The target is a DUF465 domain-containing protein from Pseudomonadota, and the sequence used here may be just one domain of it. The site spans a helical surface and an adjoining loop, and the binder is an antibody Fv.

Target sequence: MFPEYRDLISRLKNDDPHFSRLYDKHNNLDQHIQDIEAVRATGTSLDIEKLKKEKLHLKDQIYAILKNGA

Starting Fv: VH: QVQLVQSGAEVKKPGASVKVSCKASGYTFTSYIMHWVRQAPGQGLEWVGWILPENGGAFYAQKFRGRVTMTRDTSISTAYMELSRLRSDDTAVYYCARASGGIYNYSYALAPWGRGTLVTVSS VL: QAVLTQPPSVSGAPGQRVTISCTGSSSFNLDGKFVHWYQQLPGTAPKLLIYENDERPSGVPDRFSGSKSGTSASLAITGLQAEDEADYYCQSYDFSLREAVFGGGTQLTVL

This is the structural model for those sequences.
């Protein structure tokens, strides 16, 4: 995610509590989507699209912080 | 009020199997992942696996794969953990613990916990 | 076999502040991962104390707080009380193995 900001992400995920929270949420949500897809049988009531929209929203918030420099 | 009521203590010999139950109430059983965690006497917590009750899909810790099976009966809101080929070092309290939120929650925090079921394996 | 490292014990006097650390091991680090904390009173099941690094469930006093910096997490207890004497465990999730992982536990003694 955002390889051009690798060094800034490394600093902010340790030093900025707001950024760190978004970073952790995005990563854990991404993993949860993978886990549910892996265990899911046909016909589950889980709305994966809702989870994917939240993941995209977190990614946009992360980008907004990165493009403005911390 | 959310409750997890576990089956009673078991004493087993090496080589046997044990099946522990966890009856859930106070919430929609099929909407929350159920975890199993054990604690040997005087030791820390060790994760065994989790089951999605909606479809019965489960993941097991690598240490237990091949010996553990997690199932559920949605008609009585009950989860089960069966551990086979028991050894003395399987002596532990076995807890069921619910995911803290429904299947849209991605924290993987555990609340509430059952009171635990002591399984003693001795010759 | 604890995947996460915690001090085996900590102690404090009533009214004091203590902290309990939780760090990765050679096999697992906390980068990008939630950390949760559990209190286990003697003879009882664990109880969720802090989730998602720093969130407090309803009913947990605000003298319990959590923090996380990259690869290290910490539980702080201020205004220490005798009833806080318990074992404390951190927990995270190994993405590649799809396994919840726990720290080895910290025994808190209130002097």
């Amino acid at each position: 995610m955002f390889p051009e900001y690798r060094d800034l992400i490394s600093r902010l995920k340790n030093d900025d509590p707001h950024f760190s929270r978004l970073y952790d949420k995005h990563n854990n949500l991404d993993q949860h989507i993978q886990d549910i897809e892996a265990v899911r049988a046909t016909g589950t009531s889980l709305d994966i699209e809702k989870l994917k929209k939240e993941k995209l929203h977190l990614k946009d918030q992360i980008y907004a912080i990165l493009k403005n420099g911390a | 009020q959310v409750q997890l009521v576990q089956s009673g203590a078991e004493v087993k010999k090496p080589g046997a199997s044990v099946k522990v139950s966890c009856k859930a109430s106070g919430y929609t059983f099929t909407s929350y992942i159920m975890h199993w965690v054990r604690q040997a006497p005087g030791q820390g917590l060790e994760w065994v696996g989790w089951i999605l009750p909606e479809n019965g899909g489960a993941f097991y810790a690598q240490k237990f794969r091949g010996r553990v099976t997690m199932t559920r009966d949605t008609s009585i809101s009950t989860a089960y953990m069966e551990l086979s080929r028991l050894r003395s070092d399987d002596t532990a309290v076995y807890y069921c613990a619910r995911a803290s939120g429904g299947i849209y929650n991605y924290s993987y925090a555990l609340a509430p916990w059952g009171r635990g079921t002591l399984v003693t394996v001795s010759s | 076999q604890a995947v996460l490292t915690q001090p085996p014990s900590v102690s404090g006097a009533p009214g004091q502040r203590v902290t309990i650390s939780c760090t990765g091991s050679s096999s697992f680090n906390l980068d990008g991962k939630f950390v949760h904390w559990y209190q286990q009173l003697p003879g009882t099941a664990p109880k969720l104390l802090i989730y998602e690094n720093d969130e407090r469930p309803s009913g947990v006093p605000d003298r319990f707080s959590g923090s996380k910096s990259g690869t290290s997490a910490s539980l702080a207890i201020t205004g220490l009380q005798a009833e806080d004497e318990a074992d404390y465990y951190c927990q995270s999730y190994d993405f590649s193995l799809r396994e919840a992982v726990f720290g080895g536990g910290t025994q808190l003694t209130v002097l």

Binder residues carry H: for the heavy chain or L: for the light chain, numbered sequentially along each chain. Unprefixed residues belong to the target, so H32 is a target histidine. All structures here are predictions, and each verdict on binding comes from scoring their interfaces, with nothing measured. Each mutant is made from and compared with the baseline, the best design so far, and its swaps are kept only if it comes out ahead.

## Mutant 1

H:N55I/H:Y104A is predicted to bind worse than the starting design. In CDR-H2, H:N55 hydrogen-bonds to the V39 backbone, whereas isoleucine can only rest against V39 and R40. In CDR-H3, H:Y104 lies against D47, K50 and L51 and hydrogen-bonds to the D47 backbone, while the much smaller alanine merely grazes H32 and L51. Either loss could account for the result.

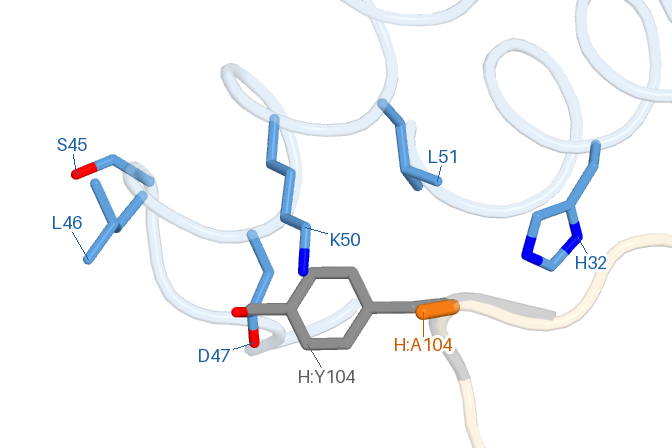
H:Y104A is shown with the old side chain in gray, the new one in orange, and target residues including D47, K50 and L51 in blue. In every panel, a dashed line is a polar contact in that particular model; some don't hold up in repeat predictions, and the text doesn't count them.

## Mutant 2

Predicted binding is far weaker with H:Y104F/L:G32D/L:F95Y. In the baseline, the L:G32 backbone in CDR-L1 hydrogen-bonds to N28, and L:F95 in CDR-L3 covers N27, N28 and Q31. The swaps add a charge and a hydroxyl there while removing the hydroxyl of H:Y104. The mutant cannot be placed reliably on the target, so there are no new contacts to explain the drop.

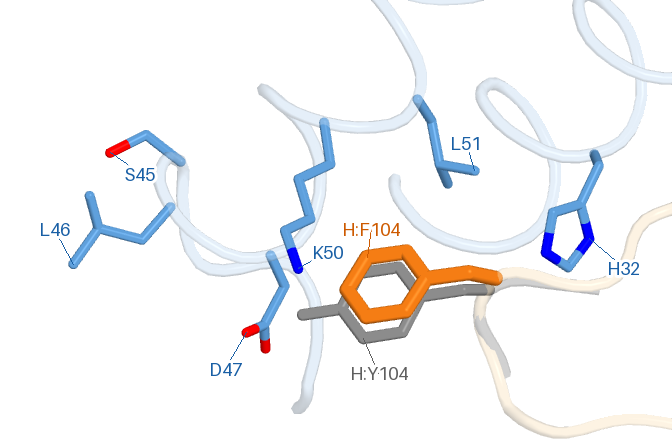
H:Y104F is drawn with D47, K50 and L51.

## Mutant 3

The single swap H:Y106H is expected to hurt. This CDR-H3 tyrosine touches K25, N28, L29 and H32 and reaches the target's E54 with a hydrogen bond. Histidine retains the H32 contact and bonds to N28 through its backbone, while nearby light-chain contacts shift. The smaller ring probably cannot span the same surface.

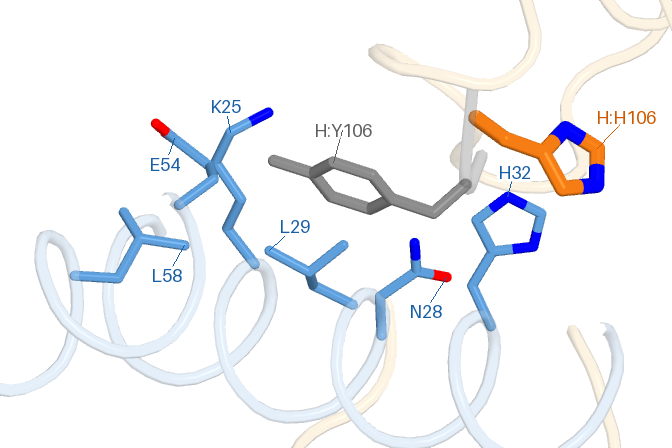
H:Y106H appears among target residues K25, N28, L29, H32 and E54.

## Mutant 4

H:Y104F/L:K33S/L:F95Y is far inferior by the score. L:K33, in CDR-L1, only brushes D24 and N28 in the baseline, and the mutant's modelled position is too uncertain to interpret. The two aromatic swaps shared with mutant 2 fall under suspicion, although neither mutant separates them.

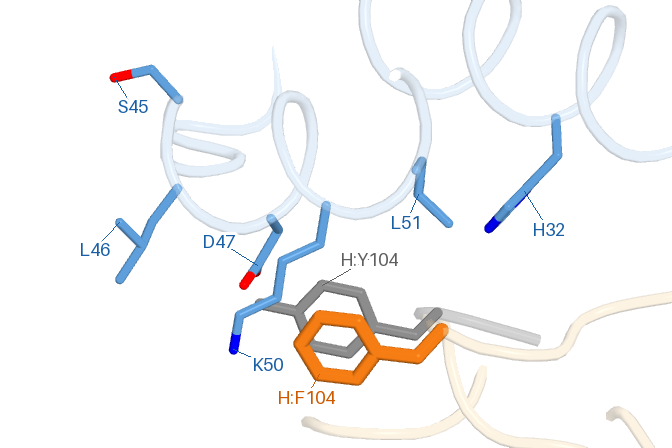
A close-up shows H:Y104F with L46, D47, K50 and L51.

## Mutant 5

H:F59L/H:Y104F is predicted to impair binding. Phenylalanine at H:104 still lies against D47, K50 and L51, but without a hydroxyl it cannot bond to the D47 backbone. In CDR-H2, leucine at H:59 keeps D35 and V39 but gives up A38, and H:N55 loses its bond to V39. The missing hydroxyl is a plausible cause, though the CDR-H2 changes may contribute.

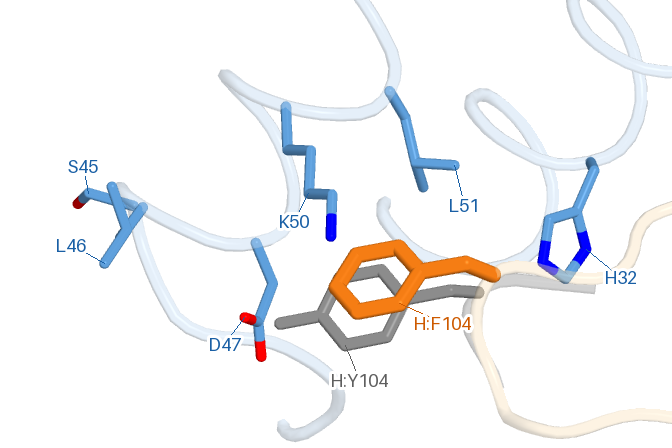
H:Y104F is seen beside D47, K50 and L51.

## Mutant 6

H:G102D is predicted to bind better and becomes the baseline. Neither glycine nor aspartate at this CDR-H3 position makes a lasting target contact, but the neighbors rearrange. H:Y106 trades its packing against K25, N28 and L29 for a backbone hydrogen bond to N28, while H:Y108 gains contact with N28 and a bond to the H32 backbone. Replacing a flexible glycine may favor a different loop shape, which would make the benefit indirect.

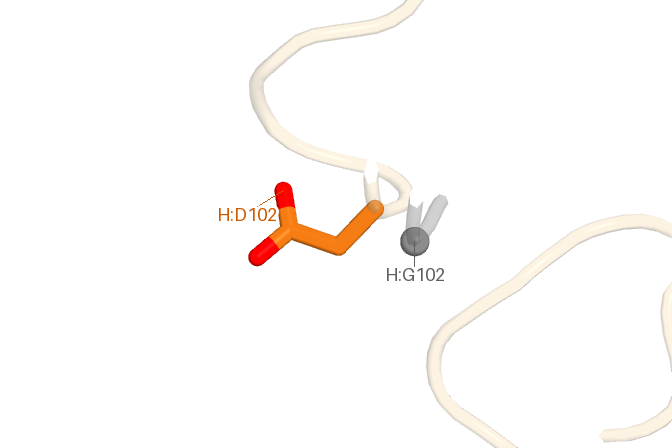
H:G102D is shown with no target residue close enough to draw.

## Mutant 7

H:Y108G/L:Y93K is superior by the score, and both swaps carry forward. In CDR-L3, lysine keeps the tyrosine's contact with Q31 and replaces its hydrogen bond to D35 with a salt bridge. Glycine in CDR-H3 surrenders the contacts of H:Y108 with N28, H32 and D35, and the H:N55 bond to V39 also goes. A positive charge suits the acidic D35, and removing the nearby ring may give it room, but neither swap can be credited alone.

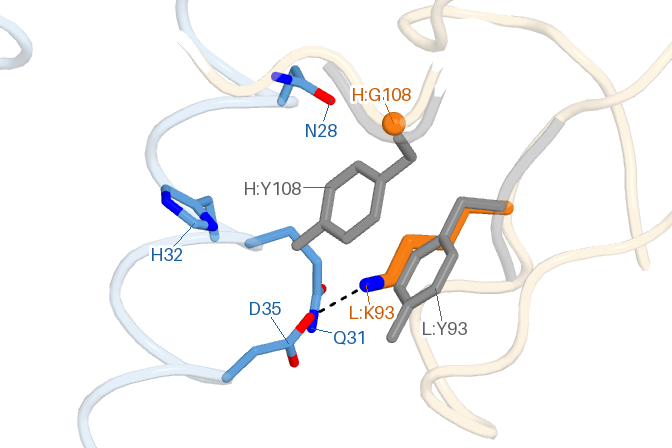
L:Y93K and H:Y108G are drawn with N28, Q31, H32 and D35.

## Mutant 8

L:L30I/L:G32N/L:R98K leaves predicted binding about the same, so the baseline stands. Neither residue at L:30 engages the target steadily. Asparagine at L:32 keeps the backbone bond that glycine now makes to N27 and adds contact with Y23. In CDR-L3, lysine at L:98 preserves arginine's salt bridge to D35. Most of the chemistry is conserved, and the added contact brings no evident net gain.

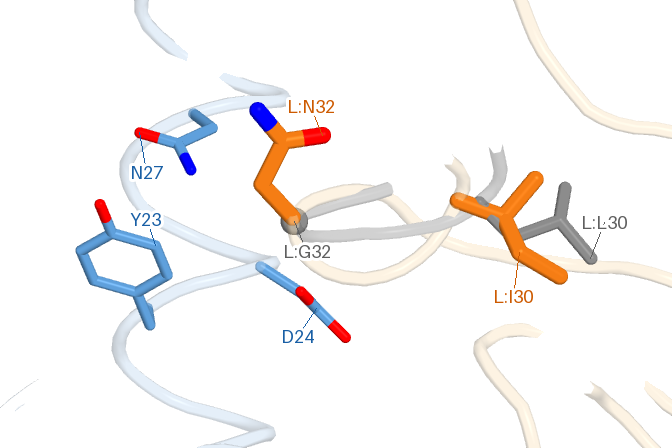
L:G32N and L:L30I appear with Y23, D24 and N27.

## Mutant 9

H:D102G/L:K93Y/L:A100I is roughly level with the baseline by the score and is not kept. Tyrosine at L:93 exchanges the D35 salt bridge for a hydrogen bond and packing, while H:102 and L:100 make no persistent target contact before or after. Two accepted swaps are thus undone at little net cost. The remaining H:Y108G may matter more than it first seems, or L:A100I in CDR-L3 may compensate; the contacts do not decide.

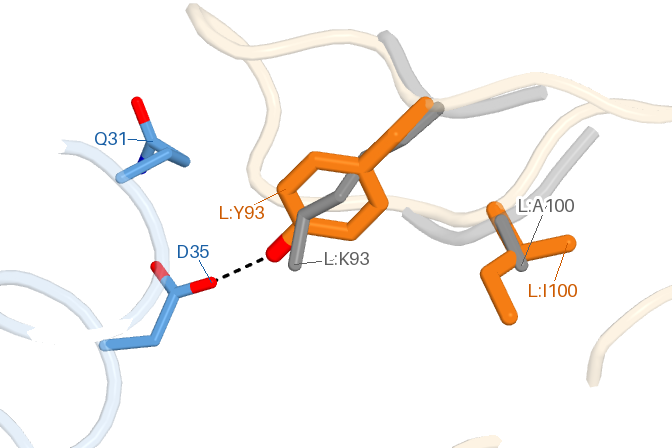
L:K93Y and L:A100I are shown with Q31 and D35.

## Mutant 10

Predicted binding is stronger with H:L52I/H:N105H/L:G32N, which becomes the baseline. In CDR-H2, leucine at H:52 only skims I36, V39 and L46, whereas isoleucine settles against I36. Nearby, H:N55 gains contact with A41 and a hydrogen bond to T44, and H:F59 meets V39. L:N32 again reaches Y23, while H:105 in CDR-H3 has no steady partner in either form. A closer CDR-H2 fit is a reasonable explanation, although no swap is isolated.

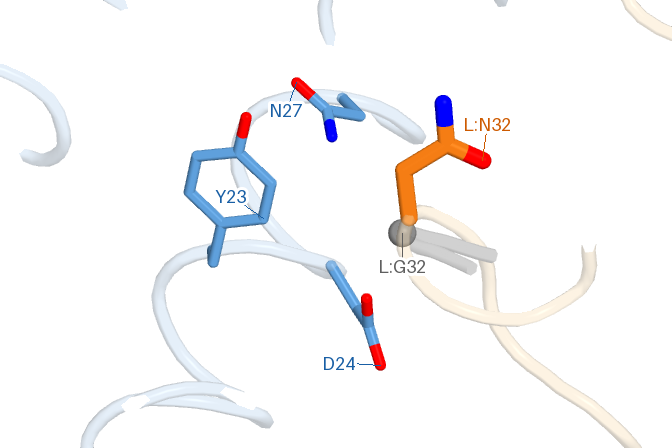
L:G32N is seen beside Y23, D24 and N27.

## Mutant 11

L:D31G/L:N53D/L:K93Y is expected to hurt. Glycine at L:31 removes the CDR-L1 salt bridge to K13. In CDR-L2, L:N53 hydrogen-bonds to D24, but aspartate puts a negative charge beside that acid. L:93 also trades its D35 salt bridge for a hydrogen bond, and light-chain backbone bonds to D24 and N14 disappear. Poorer charge matching probably contributes.

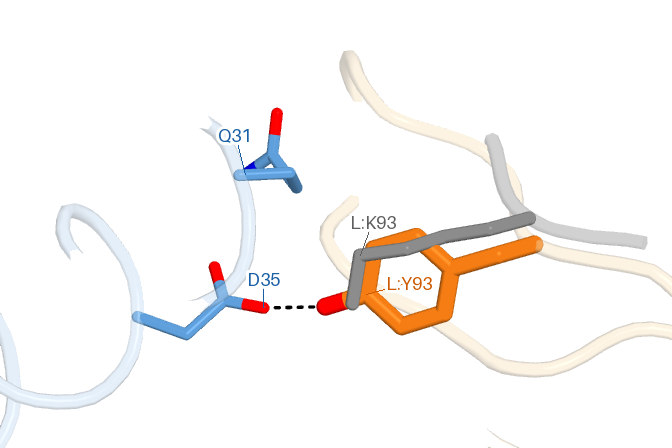
L:K93Y is drawn with Q31 and D35.

## Mutant 12

H:E54Q/L:F34E is predicted to bind worse. From CDR-H2, H:E54 hydrogen-bonds to T44 and S45 in the target's loop, whereas glutamine retains only contact with L46. A carboxylate is well suited to accepting bonds from such hydroxyl and backbone groups. In CDR-L1, glutamate at L:34 keeps the contacts with D24, K25 and N28 and adds a bond to N28, but it replaces a ring with an acid near D24. Both swaps could carry a cost.

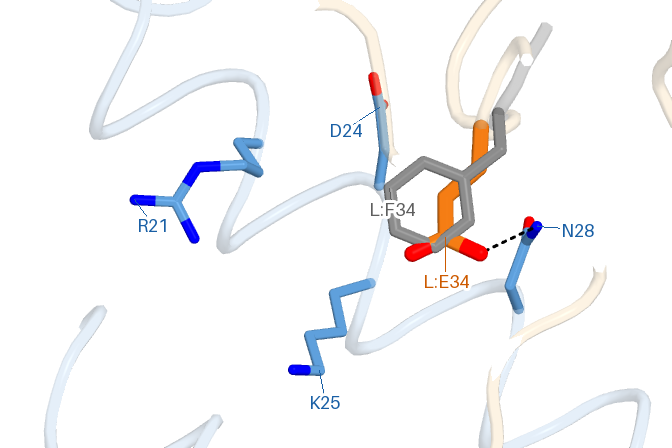
L:F34E appears among R21, D24, K25 and N28.

## Mutant 13

H:I52L/L:N32G/L:K93Y, which restores three starting residues, is inferior by the score. H:52 moves from I36 to L46, L:32 loses Y23, and L:93 gives up its salt bridge for a hydrogen bond. H:N55 returns from A41 and T44 to the V39 backbone. This fits the idea that the newer CDR-H2 arrangement is useful, though the light-chain swaps may share responsibility.

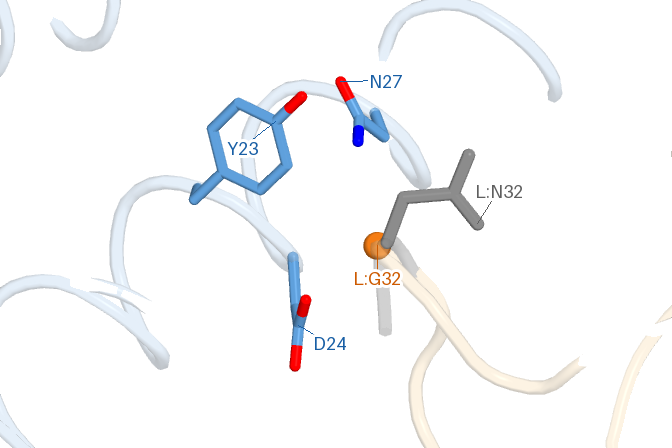
A close-up shows L:N32G with Y23, D24 and N27.

## Mutant 14

L:D31Y makes little difference to predicted binding, and the baseline is retained. Aspartate's salt bridge to K13 gives way to packing and a backbone hydrogen bond with the same lysine. Framework residue L:K68 now lies near the like-charged K13, and H:F59 loses V39. Gains and losses apparently balance, suggesting that K13 can be engaged without an acid.

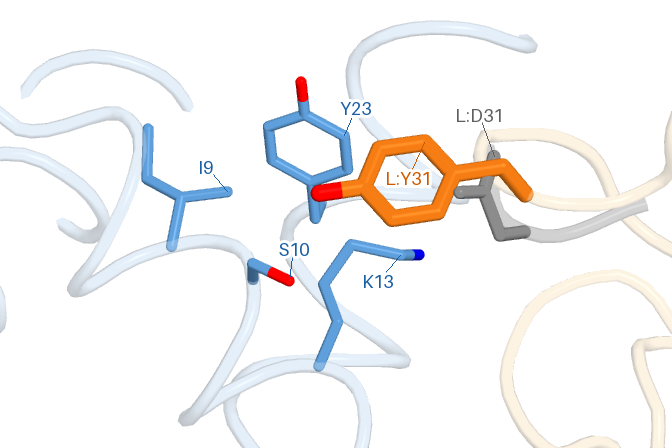
L:D31Y is shown with I9, S10, K13 and Y23.

## Mutant 15

H:I52Y/H:Y104L/H:Y106N is predicted to impair binding severely. Tyrosine at H:52 makes only glancing contact with I36 and D47. Leucine at H:104 keeps the packing but loses the D47 backbone bond, while asparagine at H:106 preserves the contacts with N28 and H32. H:E54 also loses its bonds to T44 and S45, so a loosened hold on the target's loop is a likely explanation.

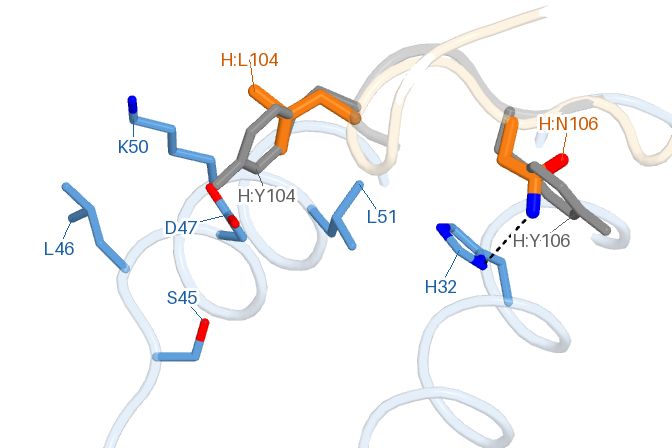
H:Y104L and H:Y106N are drawn with H32, D47, K50 and L51.

## Mutant 16

With H:Y104K/L:K93Y, predicted binding is much weaker. Lysine at H:104 loses the tyrosine's packing and hydrogen bond and brings a positive charge close to K50. H:I52 also leaves I36, and H:E54 loses bonds to T44 and the S45 backbone. Tyrosine at L:93 still hydrogen-bonds to D35 and is tolerated in mutant 9, making H:Y104K the likelier cause.

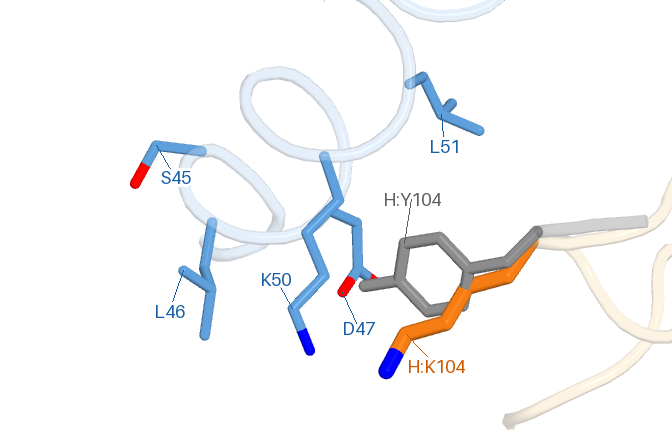
H:Y104K is seen beside D47, K50 and L51.

## Mutant 17

H:I52L/H:E54D/L:F95Y is predicted to bind worse. Leucine again meets L46 instead of I36. The shorter aspartate at H:54 still bonds to T44 and S45, but loses the S45 backbone bond and the packing against T44 and L46. H:N55 and H:F59 shed contacts too. Since L:95 keeps N27 and Q31, the visible losses center on CDR-H2, where even conservative swaps seem to disturb the fit.

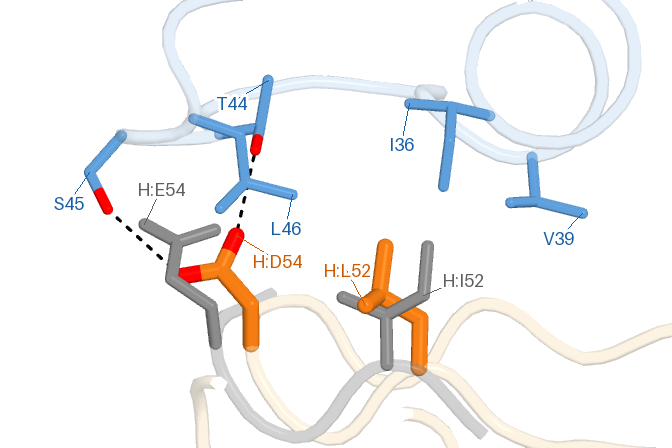
H:E54D and H:I52L appear with I36, V39, T44, S45 and L46.

## What the target wants

The best design overall is mutant 10, which carries H:L52I/H:G102D/H:N105H/H:Y108G/L:G32N/L:Y93K. It is predicted to bind far better than the start, and its interface is modelled with confidence.

Final Fv: VH: QVQLVQSGAEVKKPGASVKVSCKASGYTFTSYIMHWVRQAPGQGLEWVGWIIPENGGAFYAQKFRGRVTMTRDTSISTAYMELSRLRSDDTAVYYCARASGDIYHYSGALAPWGRGTLVTVSS VL: QAVLTQPPSVSGAPGQRVTISCTGSSSFNLDNKFVHWYQQLPGTAPKLLIYENDERPSGVPDRFSGSKSGTSASLAITGLQAEDEADYYCQSKDFSLREAVFGGGTQLTVL

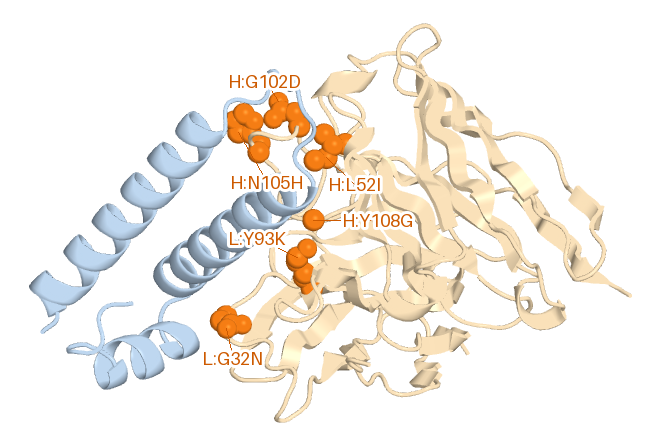
The whole final complex is shown with the target in pale blue, the binder in pale orange, and side chains that differ from the start as orange spheres.

Around the target's loop, the predictions favor tyrosine at H:104, combining a ring against K50 and L51 with a hydrogen bond to the D47 backbone. Every mutant replacing it fares worse, though always with other swaps present. They also favor isoleucine at H:52 against I36 and glutamate at H:54 reaching T44 and S45. Single swaps support tyrosine over histidine at H:106, beside H32, and aspartate over glycine at H:102, at least in the starting design.

Along the helical face, the favored design matches charges, with L:K93 at D35, L:K68 at D24, L:E55 at R21 and L:D31 at K13. Tyrosine serves about as well at L:31, and the advantage of L:K93 appears only jointly with glycine at H:108. Neutral L:N32 and L:N53 meet Y23 and D24, while L:F34 and L:F95 supply aromatic packing.

The predictions argue against a positive charge beside K50, acids beside D24, and combining H:Y104F with L:F95Y. Above all, they favor keeping the hydrogen bonds to the loop from T44 to D47.